Scientist: The target is the DUF370 domain-containing protein from Ruminococcus albus, with the sequence MIAKISNDFIINTDEIRFILSCKSNSAKEIASNAKKNNTLINATKGKATKSIIVLKNNEVISSDYNPDTLFNKFSMTVNSNINDK

The starting binder is DEDEIVVFFIPPIPTSDPKGAEEAAERFKNDLTGNFNFFINNILKDKGRKIKFKSLSPETQEIFKQVEKAPDDPEKLEELKDQFIKVSFKFFSQ

Colleague: All structures and binding changes here are computed by a predictive model, not measured.

Scientist: Tell me whether E4H with N42H leaves the binder binding better or worse.

Colleague: Neither; predicted binding is about equal. Binder E4 shares a backbone hydrogen bond with target S21 but sits near the like-charged target D68. H4 removes that repulsion and loses the bond, while H42 gains a backbone hydrogen bond to target S26. These changes may offset each other.

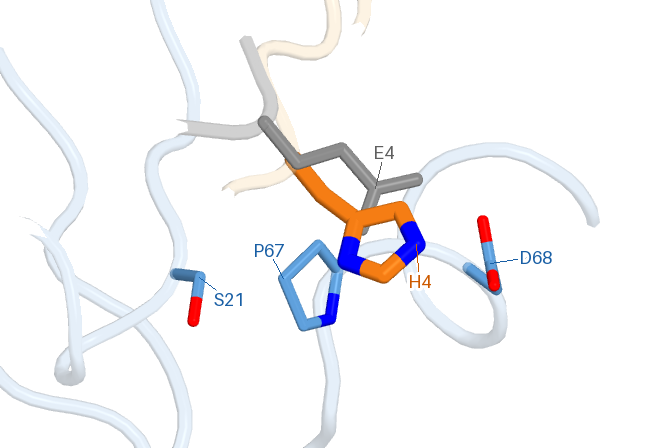
E4H near target S21, P67 and D68, with the old side chain gray, the new one orange and target residues blue. These views use one predicted model apiece and draw its polar contacts as dashes; the description keeps to bonds found in a majority of the models.

Scientist: Would F38Y with F39S be worth keeping?

Colleague: No, predicted binding declines sharply, and the model cannot place the binder reliably. Both phenylalanines, on the binder's first helix, rest against target F18, and F38 also reaches target R17, I30 and V54. Making both more polar probably weakens a largely hydrophobic patch.

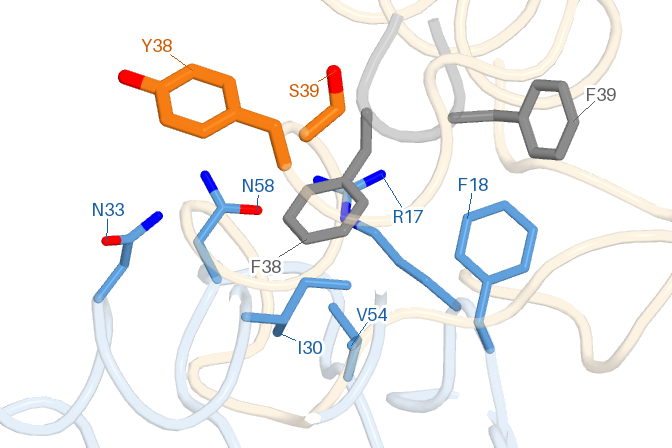
F38Y and F39S overlaid on the earlier pose, near target R17, F18, I30 and V54.

Scientist: Briefly, how do D3S and F91W change binding?

Colleague: They leave predicted binding much as it is. In the binder's opening loop, S3 gives up the aspartate's contacts with target S24 and N25. On the last helix, W91 leans on target I82 just as phenylalanine does. Both positions seem tolerant.

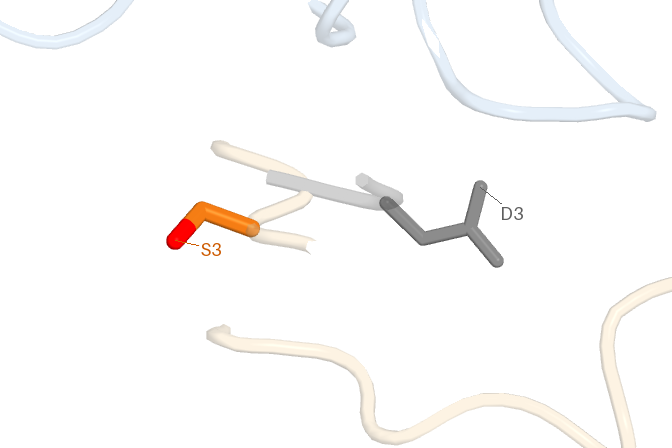
D3S, with no target residue close enough to draw.

Scientist: Do E2N and D31W make this a better binder?

Colleague: No, a much worse one by prediction, with no dependable binding arrangement. Binder E2 only grazes target K23, but D31, on the first helix, forms a salt bridge with target K56. Replacing that acid with a bulky, neutral ring is the likelier cause.

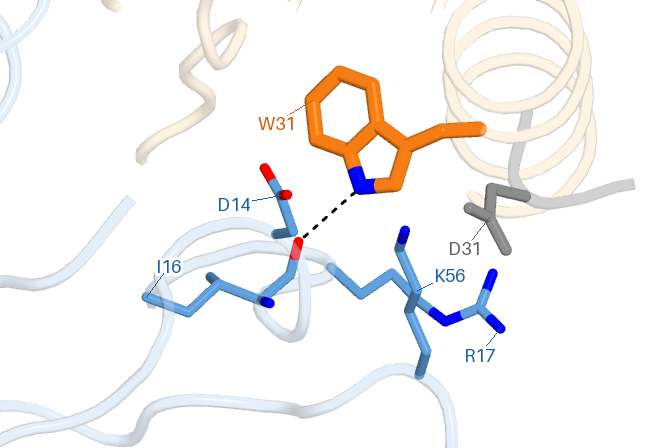
D31W near target D14, I16, R17 and K56.

Scientist: What is the net effect of E2T with K45Y?

Colleague: A large predicted loss, with the binder's placement uncertain. Tyrosine cannot keep the salt bridge from binder K45 to target E29. Still, both failed pairs that alter binder E2 leave open whether it matters more than its faint contact suggests.

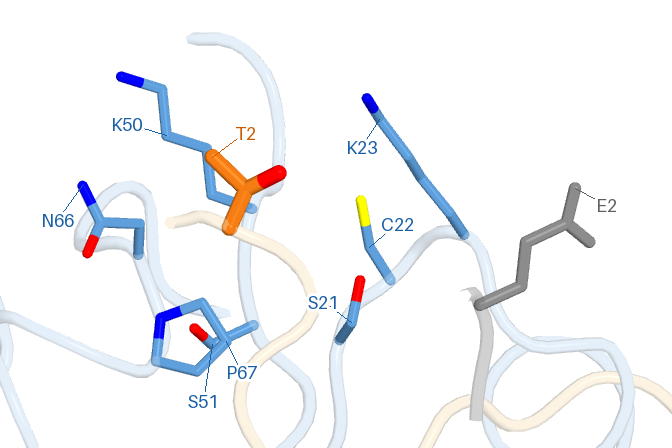
E2T overlaid on the earlier pose, near target S21, C22 and K23.

Scientist: Is binding better or worse with G34Y and F38I?

Colleague: Worse, the model predicts, and it finds no convincing pose. Binder G34 lies close enough to hydrogen-bond to target R17 through its backbone, so tyrosine may crowd that spot. Isoleucine at 38 also lacks the flat ring that meets target F18.

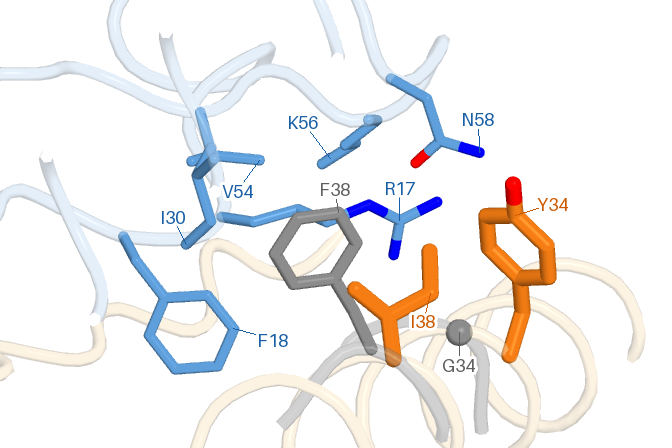
F38I and G34Y overlaid on the earlier pose, near target R17, F18, I30 and V54.

Scientist: If V7T and I43V were adopted, would they be worth keeping?

Colleague: No, predicted binding falls steeply and the pose becomes unreliable. V7, on the binder's first strand, touches target F18, while I43 covers target F18, L20 and S26. Adding a hydroxyl at one position and trimming the other plausibly leaves this greasy surface poorly covered.

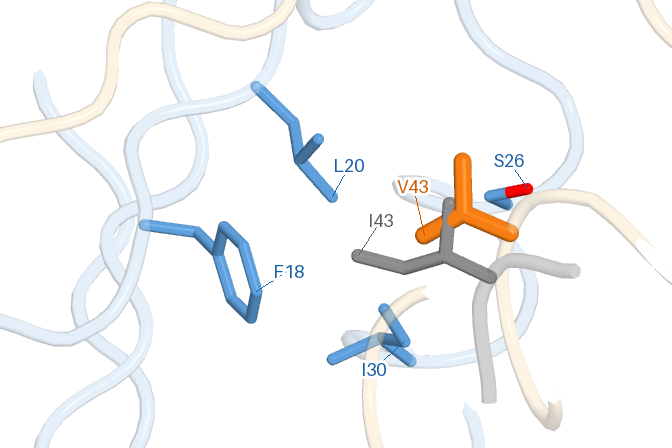
I43V near target F18, L20, S26 and I30.

Scientist: Explain how N35S with D46T changes binding.

Colleague: The pair boosts predicted binding, and this candidate becomes the template. Binder S35 keeps the hydrogen bond to target R17 and now touches target F18 too. T46 settles against target S26, which the aspartate only brushes. Binder D31 gains a backbone hydrogen bond to target R17, though K45 loses its salt bridge. The smaller serine may let the helix sit closer, but neither mutation is isolated.

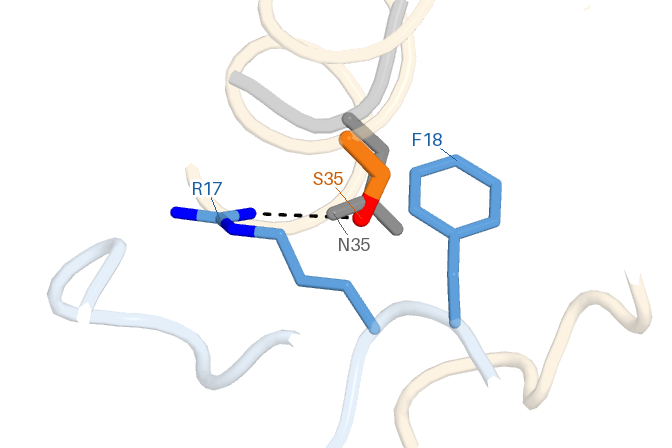
N35S beside target R17 and F18.

Scientist: Do F39L and F92M improve on that template?

Colleague: No, they are predicted to make a worse binder. Binder L39 hardly reaches target F18, and M92, on the last helix, loses the phenylalanine's hold on target V78 and I82. Both remain hydrophobic, so reach and shape probably matter too.

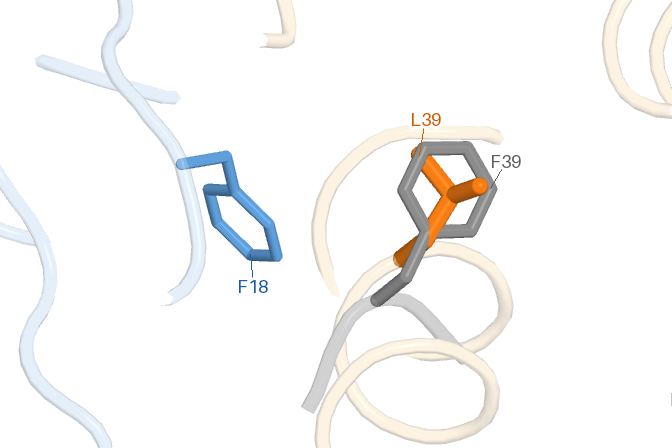
F39L beside target F18.

Scientist: What is the net effect of S35N with F38H?

Colleague: A large loss in predicted binding, with no trustworthy pose. This undoes the serine and puts a smaller, polar ring where binder F38 meets target F18, V54 and N58. The starting design accommodates asparagine at 35, so histidine is the stronger suspect.

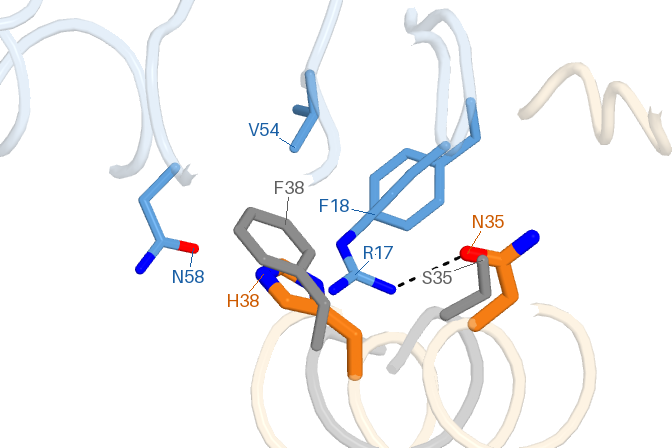
F38H and S35N near target R17, F18, V54 and N58.

Scientist: Tell me whether V6A with F92W binds better or worse than the template.

Colleague: Worse, by prediction. In the template, binder V6 pairs its backbone with target S21. A6 pairs with target I19 instead, suggesting that the strand slides along its partner. W92 makes no lasting contact, and binder L56 and F91 also leave the target helix running from S75 to I82.

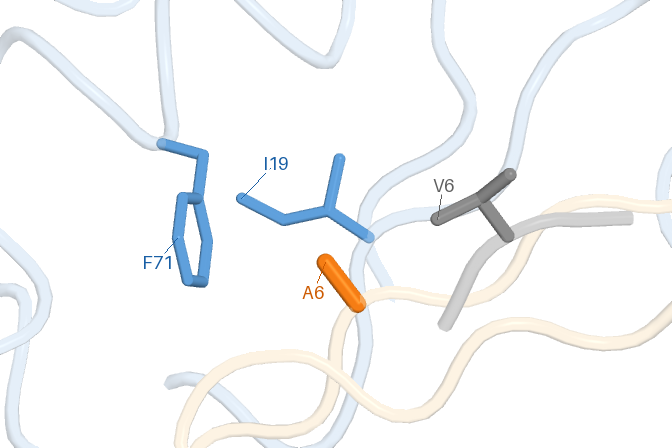
V6A near target I19 and F71.

Scientist: Would V7I with I10W be worth adopting?

Colleague: No, predicted binding drops heavily, and the binder has no well-defined position. Binder V7 rests on target F18 and L20. I10 nestles among target I16, I19, F71 and F74 while hydrogen-bonding to the backbone of target R17. Tryptophan may be too large there, though the extra bulk at 7 could contribute.

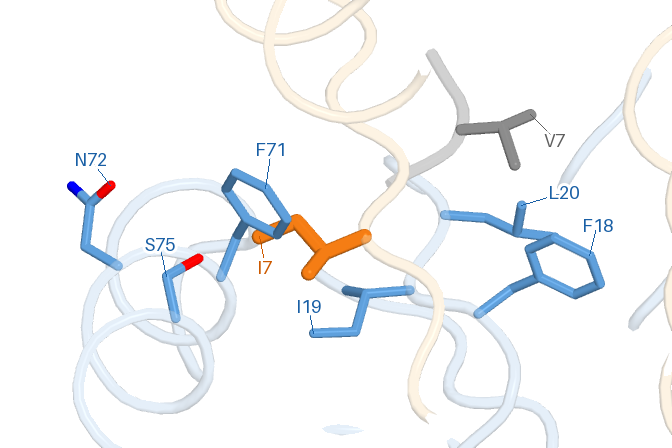
V7I overlaid on the earlier pose, near target F18, I19 and L20.

Scientist: How do D3T and F38Y change binding?

Colleague: They leave it about the same in the prediction. Binder T3 drops the contacts with target S24 and S26, while Y38 keeps target F18, V54 and N58 and adds R17. Tyrosine thus seems acceptable here, which points to F39S in the earlier loss, although the template differs.

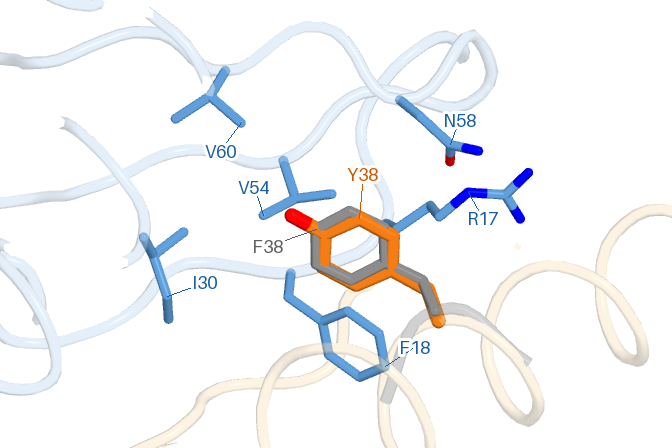
F38Y near target R17, F18, V54 and N58.

Scientist: Do I5P and F8Y make a better binder?

Colleague: No, a worse one, the model predicts. Binder Y8 keeps its contacts with target I19, P67 and F71 and adds a hydrogen bond to target D68. But P5 moves from target A27 to S24 and S26, the pose shifts, and binder S35 loses its hydrogen bond to target R17. Proline, which has no backbone NH, may distort the strand.

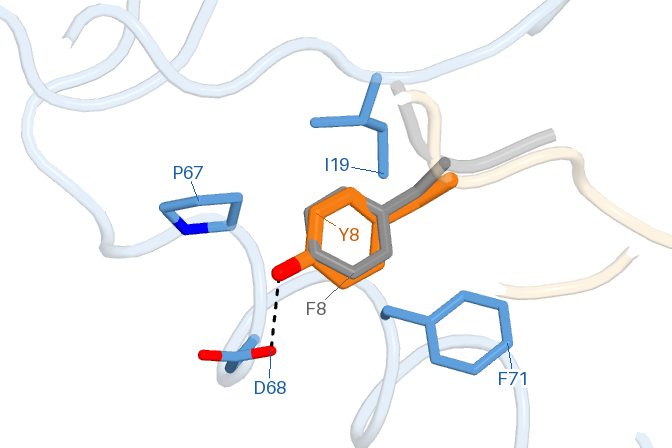
F8Y near target I19, P67, D68 and F71.

Scientist: What is the net effect of V7A with F8L?

Colleague: A predicted net loss. Binder A7 takes over the backbone pairing with target I19, and L8 ends up against target F18, away from P67 and F71. Binder L56 and F91 lose target V78 and I82 respectively. The larger original side chains may hold the strand in register.

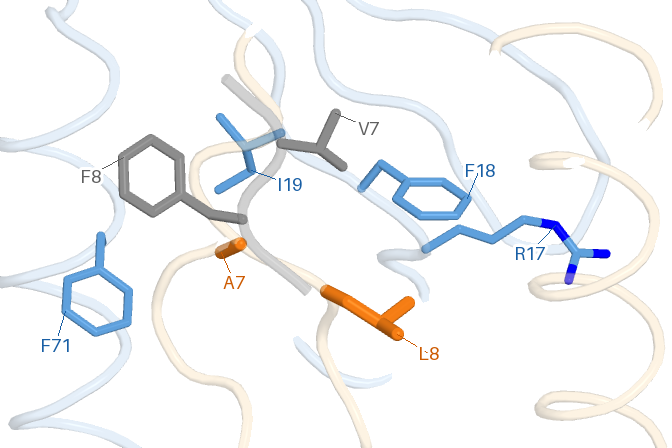
F8L and V7A near target R17, F18, I19 and F71.

Scientist: Is binding better or worse with F8Y and F92N?

Colleague: Neither; it looks about equal in the model. Binder Y8 again bonds to target D68, while the polar N92 lets go of target V78 and I82. The pose shifts, separating binder F39 from target F18 and binder L56 from target S75 and V78. Gains and losses may cancel.

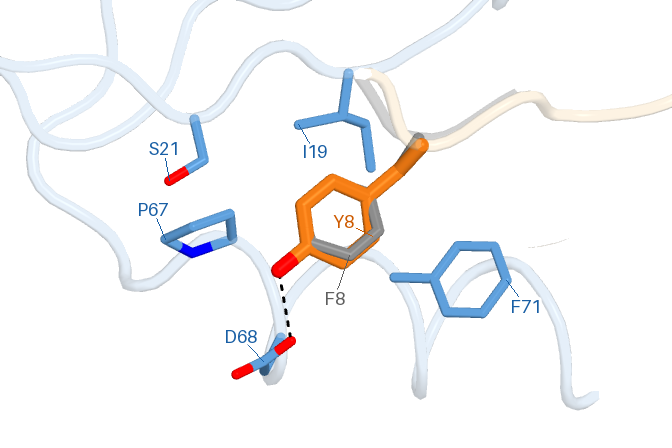
F8Y near target I19, S21, P67, D68 and F71.

Scientist: Would F8Y with D31F be worth keeping?

Colleague: No, predicted binding declines greatly. Binder Y8 still bonds to target D68, and the pose shifts much as in the previous candidate. F31 touches target R17 and K56 but cannot form the salt bridge. That difference suggests the acid's charge matters.

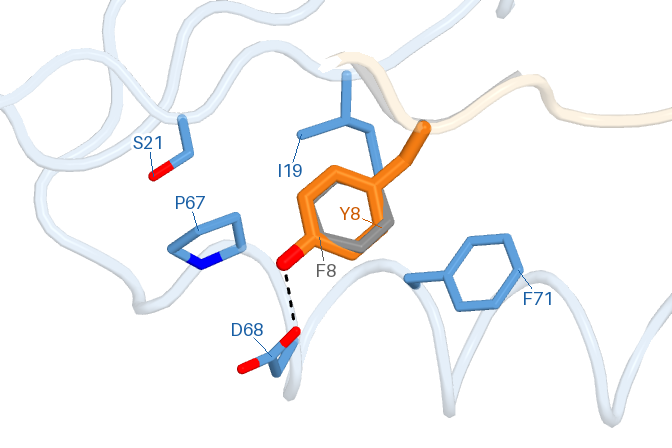
F8Y beside target I19, P67, D68 and F71.

Scientist: Explain how F8Y with F38W changes binding.

Colleague: It boosts predicted binding greatly, and this candidate becomes the template. Binder Y8 adds its hydrogen bond to target D68, and W38 keeps target F18, V54 and N58 while extending to I30. The larger ring plausibly fills that patch more completely. F8Y brings no net gain with its other partners, but F38W is never tried alone, so the credit belongs to the pair.

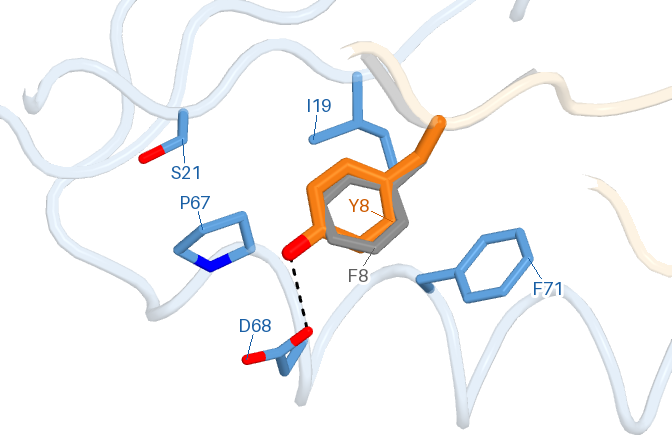
F8Y with target I19, S21, P67, D68 and F71.

Scientist: Do I5L and D31F make this a better binder?

Colleague: No, a far worse one by prediction. Binder L5 trades target S26 and A27 for L20, and F31 again forfeits the salt bridge to target K56. Binder K54 also loses its salt bridge to target D68, and binder L56 leaves target F71 and S75. Every candidate replacing D31 fares much worse, which implicates that acid, although another mutation always accompanies it.

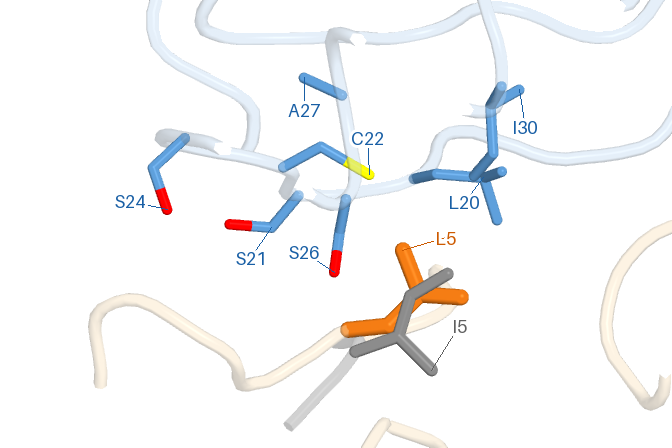
I5L near target L20, S26, A27 and I30.

Scientist: Which design is best overall?

Colleague: The one carrying F8Y, N35S, F38W and D46T, predicted to bind far better than the start, with a confidently modelled interface. Its sequence is DEDEIVVYFIPPIPTSDPKGAEEAAERFKNDLTGSFNWFINNILKTKGRKIKFKSLSPETQEIFKQVEKAPDDPEKLEELKDQFIKVSFKFFSQ

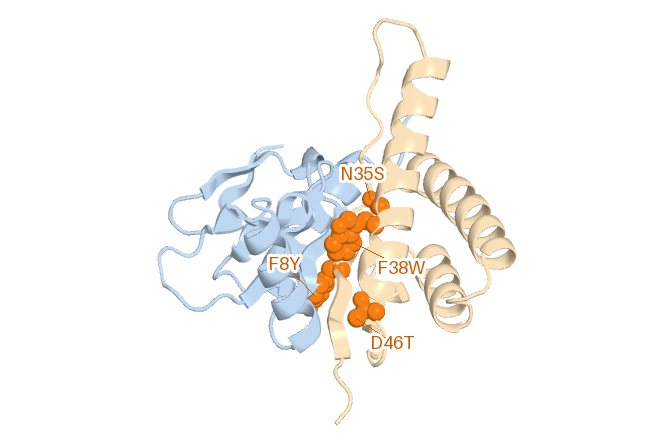
The final complex, with the target pale blue, the binder pale orange and the side chains that differ from the start as orange spheres.

Scientist: What does this target want from a binder?

Colleague: The predictions favor a strand that pairs with the target's own, joining binder V6, Y8 and I10 to target S21, I19 and R17. Binder position 8 suits an aromatic ring against target P67 and F71, with a hydroxyl that can reach D68. Positions 7 and 10 suit modest, branched hydrophobic side chains.

On the binder's first helix, they favor a large aromatic at 38 and phenylalanine at 39 around target F18, a small hydrogen-bonding residue at 35 for target R17, and an acid at 31 for target K56. Binder K54 pairs with target D68, while binder L56, F91 and F92 cover the target helix from F71 to I82. Binder position 3 seems forgiving.

Since the mutations come in pairs, individual blame is inferred. The predictions nonetheless argue against shrinking the strand's side chains or adding proline there, crowding positions 10 and 34, putting smaller or aliphatic residues at 38 and 39, and trading the charge at 31 for an aromatic ring.